Client: The target is a winged helix-turn-helix transcriptional regulator from Bacillota: MNCQTNLKLPLKELSHNGVMNKAKTLDEKLLDLLKEDGNQSAAGLAEIVGSSQRTVQRALRRLMDEGKIEHVGSNRFGHYVIK

The starting nanobody, numbered sequentially along its chain, is: DVQLVESGGGLVQAGGSLRVSCAASGRTSSIITMGWFRQAPGKEREFVAAINVYHDNTYYADSVKGRFTISRDSAKNTVYLQMNSLKPEDTAVYYCAAARSFRRSYLDRPDFYDYWGQGTQVTVSS

A model of the two together, with the target as the first chain:
Amino acid sequence: MNCQTNLKLPLKELSHNGVMNKAKTLDEKLLDLLKEDGNQSAAGLAEIVGSSQRTVQRALRRLMDEGKIEHVGSNRFGHYVIK
Amino acid sequence: DVQLVESGGGLVQAGGSLRVSCAASGRTSSIITMGWFRQAPGKEREFVAAINVYHDNTYYADSVKGRFTISRDSAKNTVYLQMNSLKPEDTAVYYCAAARSFRRSYLDRPDFYDYWGQGTQVTVSS
Repeated sequence: MNCQTNLKLPLKELSHNGVMNKAKTLDEKLLDLLKEDGNQSAAGLAEIVGSSQRTVQRALRRLMDEGKIEHVGSNRFGHYVIK
Repeated sequence: DVQLVESGGGLVQAGGSLRVSCAASGRTSSIITMGWFRQAPGKEREFVAAINVYHDNTYYADSVKGRFTISRDSAKNTVYLQMNSLKPEDTAVYYCAAARSFRRSYLDRPDFYDYWGQGTQVTVSS
């Protein structure tokens, strides 16, 4: 399959390690951000990571379902803590 | 508790190129935005370029688009500004800046940034 014309990455950088090393998933980025400051909105997080608010909301719900974060306080005025 | 140190400034002829660097140290895990500003004598500090360290999108002032490129070393807390096709009006002290947040509409505001370097002089002669 030679249809990689949509990729902006230089071919040389992709070939050396076989991977772009240390690419973080959305969930990992959110965990890092919440570890630094748990008092952030889904909208603020979305702007930081370059995703839609709904995508971030789903990721936060997934992280809570997996037990990796917890929402403490009211829905409106609470914050996230790393478990 | 973040320190920013610029390097690479100097004298260069118009039409030439120069690369400046900014190394961040200290509590660098808190940094979300890194950018460059510049200030010529008698002028206000003006935005040049910024990069978001989470998605690596880049942003530029209109005056430098197509000539300047901001980038960063993914393994380090270092950003670069590659300046090509330099003009005498690019002469300024170039300041590295870092913020603990990201807001697309605030990138050109000096008061958005929490940390500043000491600056490096870039002089473009004809």

Consultant: All the structures and binding effects we discuss are predicted by computation, and none is measured.

Client: With S30N+I32P, is binding to the target tightened or loosened?

Consultant: Greatly loosened, by prediction. In the parent's CDR1, Ser30 grazes the target's Glu36, and Ile32 packs against its Leu33 and Ile48. The mutant has no reliable docked position. Proline may distort the loop, but the two changes cannot be judged separately.

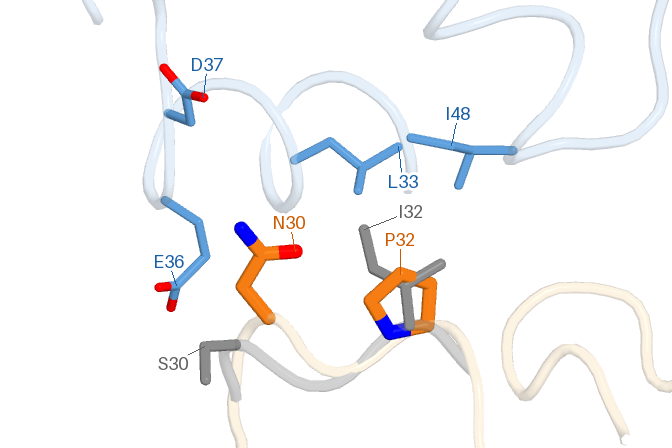
S30N+I32P laid onto the parent's pose near target Leu33, Glu36, Asp37 and Ile48, with old side chains gray, new ones orange and target residues blue. Each close-up shows one of several predicted models, with close polar atoms joined by dashes; only those that persist from model to model count as bonds in the text.

Client: Should H55S+S101N be avoided?

Consultant: Not necessarily; it is predicted to be about neutral, so the parent stays. His55 in CDR2 packs against target Val49 and Gly50, whereas serine only brushes those and Ile48. In CDR3, Asn101 gains a faint contact with Ile48 that Ser101 lacks, and the binder shifts. A loss and a gain may be cancelling.

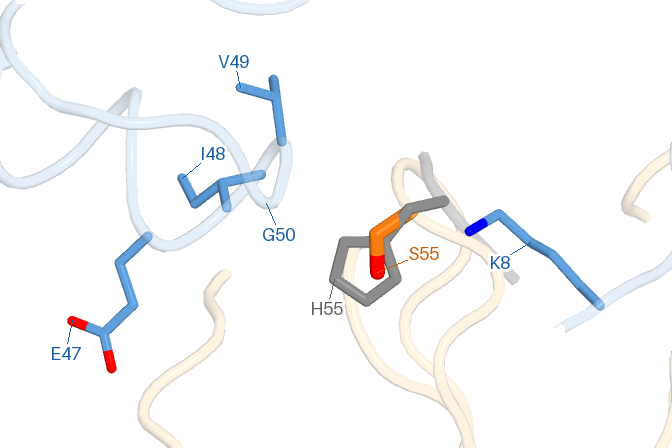
H55S with target Lys8, Glu47, Ile48, Val49 and Gly50.

Client: Does V53K+D108P reduce how well the binder holds onto the target?

Consultant: Yes, the predicted hold is reduced. Neither position, in CDR2 and CDR3 respectively, touches the target steadily before or after. The binder moves and its Arg103 gains packing against target Glu47, so the contacts do not explain the decline.

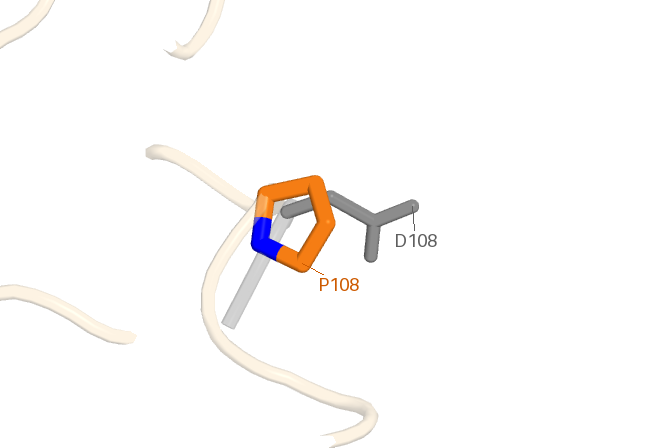
D108P, with no target residue near enough to draw.

Client: If we introduce S30T+I32L, should we expect the binder to improve?

Consultant: No, expect a steep decline, with no dependable binding arrangement. Leucine is as hydrophobic as isoleucine but branches farther from the backbone, so it may fit poorly against target Leu33 and Ile48. Threonine's added bulk near target Glu36 could also be responsible.

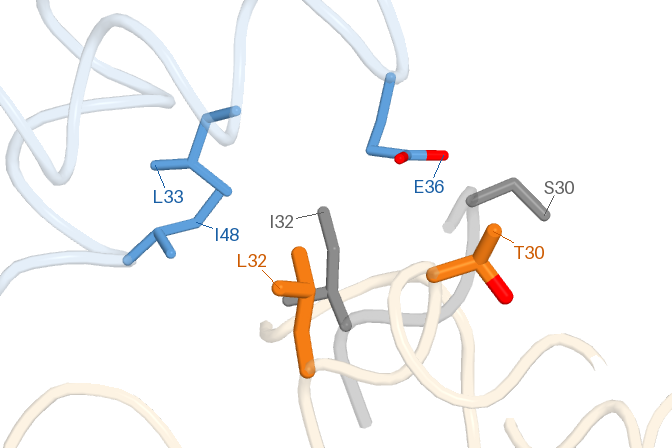
S30T+I32L with target Leu33, Glu36 and Ile48.

Client: Is the F102I mutant a stronger binder than the parent?

Consultant: No, it is predicted to be far weaker. Phe102 in CDR3 lies against target Glu47 and Ile48, and with isoleucine no convincing complex emerges. Hydrophobicity alone seems insufficient here; the ring's flat shape may matter.

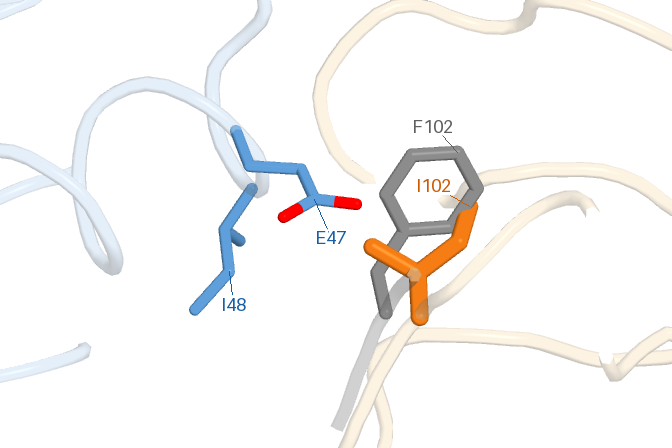
F102I with target Glu47 and Ile48.

Client: Is F102K an upgrade over the parent for binding?

Consultant: No, it is a large predicted downgrade, again without a trustworthy pose. Lysine could in principle pair with target Glu47, but a flexible, charged chain is probably a poor substitute for a ring covering target Ile48.

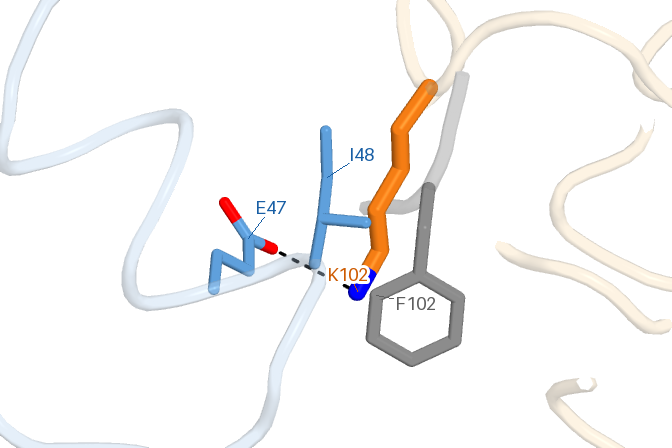
F102K with target Glu47 and Ile48.

Client: Does R27I tighten or loosen binding?

Consultant: It loosens it, going by the prediction. Arg27 in CDR1 forms a salt bridge with target Glu36, while the shorter, uncharged isoleucine makes no lasting contact. Losing that charge pair is the likely cost.

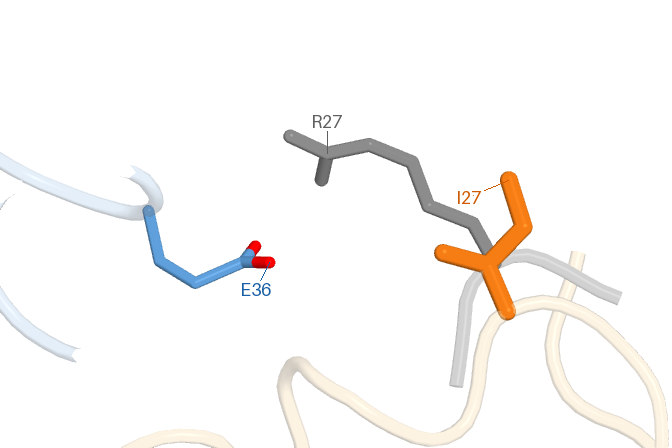
R27I with target Glu36.

Client: Should we steer clear of I32V?

Consultant: No, it boosts predicted binding, and this mutant becomes the parent. Ile32 packs against target Leu33 and Ile48; valine keeps only the Ile48 packing as the binder shifts. Valine retains isoleucine's branching next to the backbone with one carbon fewer, which may let the surrounding loops settle better.

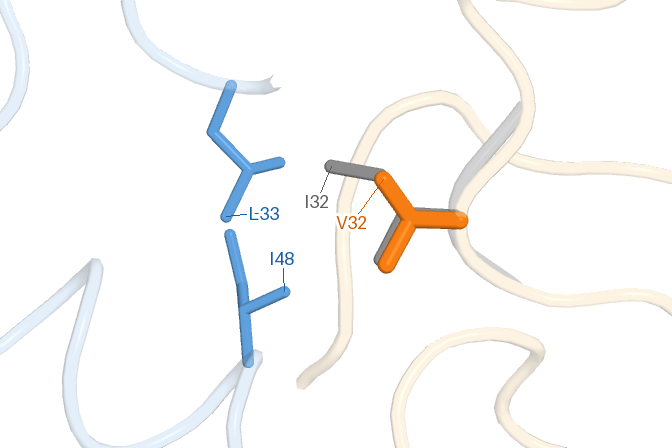
I32V with target Leu33 and Ile48.

Client: Does H55S on its own weaken the binder's hold?

Consultant: Yes, the modelled hold is weaker. In the Val32 parent, His55 packs against target Val49. Serine only skims Val49 and Ile48, and the pose moves. It probably offers too little nonpolar surface to cover that valine.

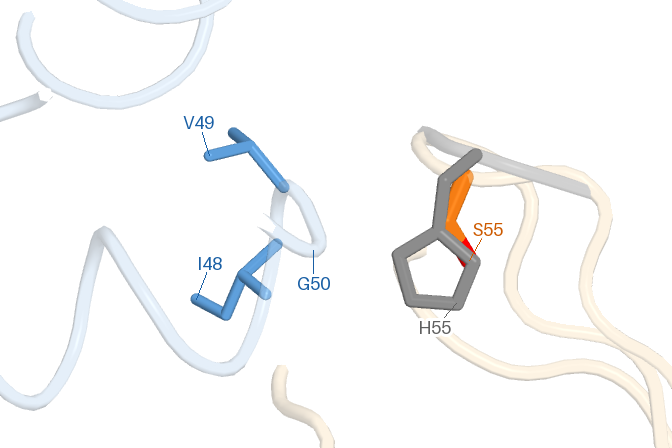
H55S, with the old binder laid onto the new pose, near target Ile48, Val49 and Gly50.

Client: Should we expect an improvement from N52I?

Consultant: No, expect a sharp decline. Asn52 in CDR2 hydrogen-bonds to the backbone of target Ile48. Isoleucine's side chain cannot make that bond, and the mutant finds no credible placement. This suggests a polar anchor is needed even beside a hydrophobic target residue.

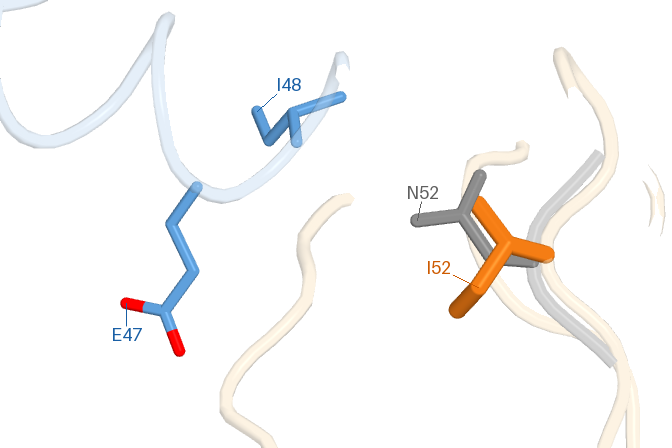
N52I laid onto the parent's pose near target Glu47 and Ile48.

Client: Does the F102Y mutant bind more strongly than the parent?

Consultant: No, it is computed to be weaker. Tyrosine still packs against target Glu47 and Ile48, though the binder shifts. The added hydroxyl may be awkward to accommodate, but the contacts show no clear cause.

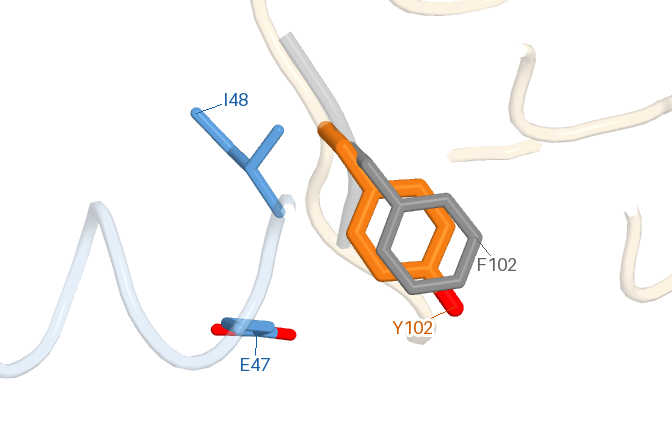
F102Y with target Glu47 and Ile48.

Client: Would Y54Q be an upgrade?

Consultant: No, the prediction is a major downgrade, with no well-defined complex. Tyr54 in CDR2 packs against target Lys29, Leu33 and Ile48, and makes a backbone hydrogen bond with Lys29. Glutamine presumably cannot replace the broad ring spanning these side chains.

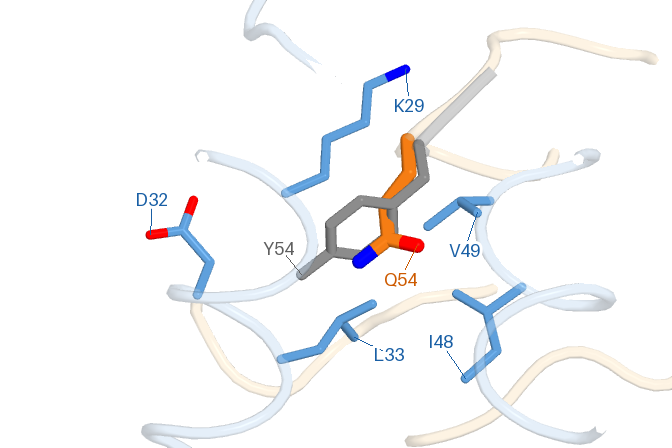
Y54Q laid onto the parent's pose near target Lys29, Asp32, Leu33, Ile48 and Val49.

Client: With F102S, is binding tighter or looser?

Consultant: Looser, by the look of the prediction. The binder moves, and serine keeps the packing on target Ile48 but loses that on Glu47. It fares less badly than isoleucine or lysine, though those are changes to an earlier parent. Phenylalanine seems to fit this surface best of those tried.

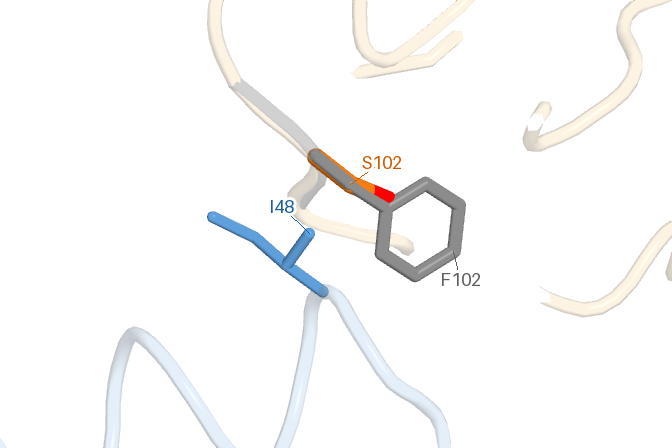
F102S, with the old binder laid onto the new pose, near target Ile48.

Client: Is N57S+R104G one to avoid?

Consultant: Yes, predicted binding drops. Position 57 in CDR2 has no stable target contact either way. In CDR3, Gly104 keeps the backbone hydrogen bond that Arg104 makes with target Glu47, although the pose shifts. Greater loop flexibility or the lost positive charge might hurt, but neither change is isolated.

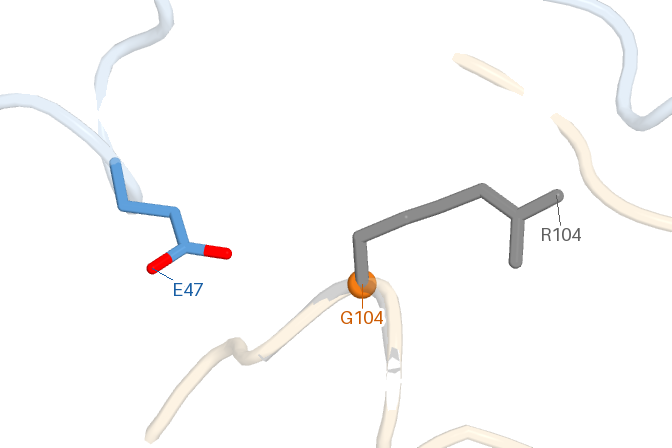
R104G, with the old binder laid onto the new pose, near target Glu47.

Client: Does V53F reduce the hold on the target?

Consultant: No, the predicted hold becomes firmer, and V53F joins I32V in the parent. Neither valine nor phenylalanine touches the target consistently, so direct contacts do not explain it. The binder shifts, and the ring may help position its CDR2 neighbors Asn52 and Tyr54.

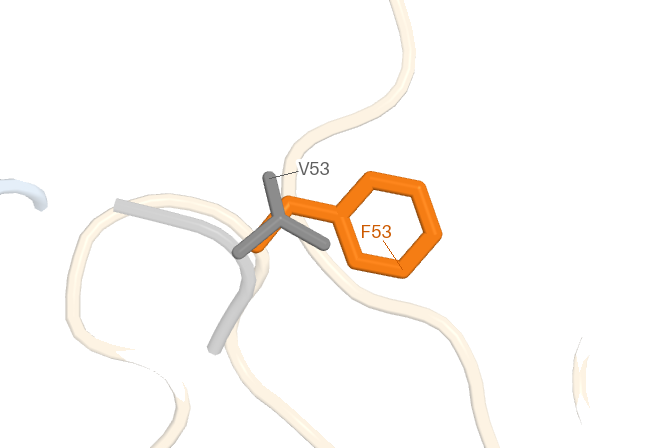
V53F, with no target residue near enough to draw.

Client: If we make S30T+R103Y, should the binder improve?

Consultant: No, expect a large decline. Thr30 grazes target Glu36 just as serine does. In this parent, Arg103 lightly touches target Gly44, Glu47 and Ile48; tyrosine keeps only a faint Glu47 contact, and the pose changes. Removing positive charge near that glutamate may hurt, but S30T appears in two much poorer mutants and could share the blame.

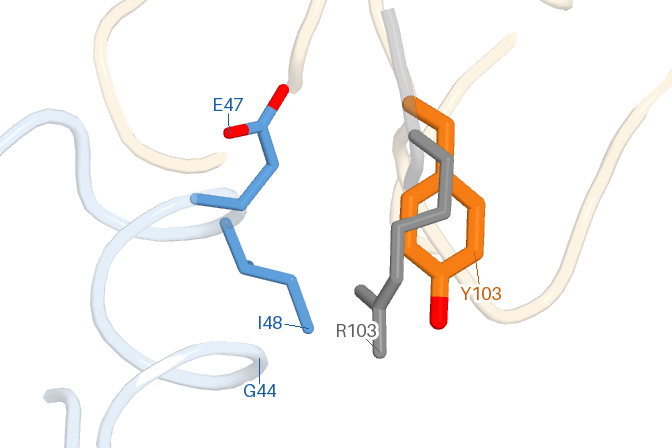
R103Y with target Gly44, Glu47 and Ile48.

Client: Is the H55T+S101N mutant stronger than the parent?

Consultant: Yes, it is predicted to be stronger, and both changes are kept. Thr55 packs against target Val49 as histidine does, while Asn101, like Ser101, only brushes target Ile48. Threonine's methyl group may preserve packing that serine at 55 loses. Still, the contacts at these positions hardly differ, and neither change can take the credit alone.

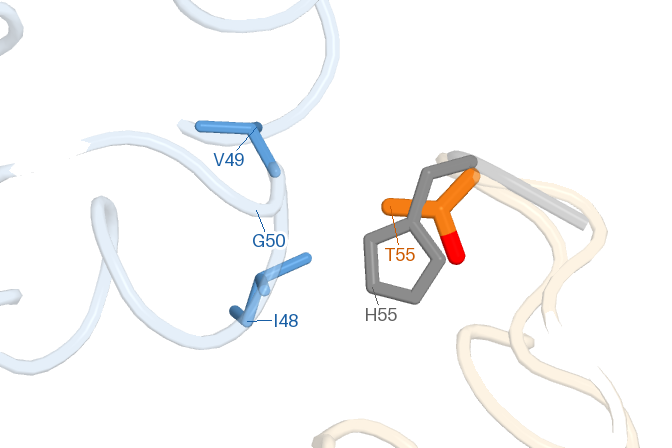
H55T, with the old binder laid onto the new pose, near target Ile48, Val49 and Gly50.

Client: Which design is best overall?

Consultant: The one carrying I32V+V53F+H55T+S101N, which has a confidently modelled interface and is predicted to bind far better than the start: DVQLVESGGGLVQAGGSLRVSCAASGRTSSIVTMGWFRQAPGKEREFVAAINFYTDNTYYADSVKGRFTISRDSAKNTVYLQMNSLKPEDTAVYYCAAARNFRRSYLDRPDFYDYWGQGTQVTVSS

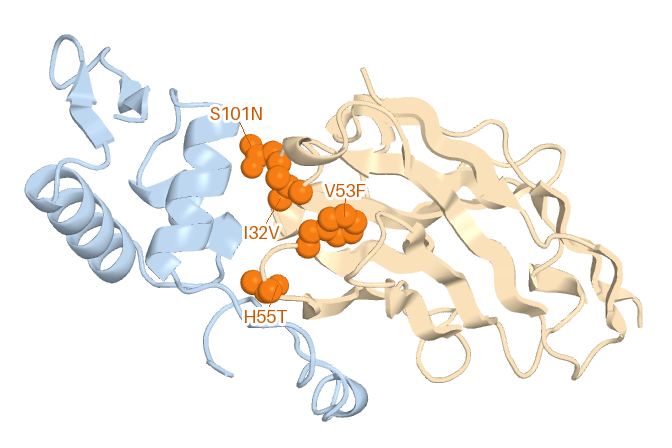
The whole final complex, with the target pale blue, the binder pale orange and side chains that differ from the start as orange spheres.

Client: What does this target want from a binder?

Consultant: The predictions favor nonpolar packing around target Ile48, on a largely helical surface, flanked by charge pairs. On the binder, that means compact Val32 against Ile48, the Tyr54 ring across Lys29, Leu33, Ile48 and Val49, and Phe102 against Glu47 and Ile48. Position 55 seems to need enough side chain to pack on Val49, as threonine does. Phenylalanine is favored at 53 despite making no steady contact.

For polar contacts, they favor Asn52 bonding to the target's Ile48 backbone and Arg27 pairing with its Glu36. The best design also has a hydrogen bond from Ser29 to Glu36, a salt bridge from Arg103 to Glu47 and a backbone hydrogen bond from Arg104 to Glu47, though none of these positions is tested alone.

The predictions argue against isoleucine at 27 or 52, glutamine at 54, serine alone at 55 and every replacement tried for Phe102. Proline or leucine at 32, asparagine or threonine at 30, and removing Arg103 or Arg104 also call for caution, though that evidence comes only from paired changes.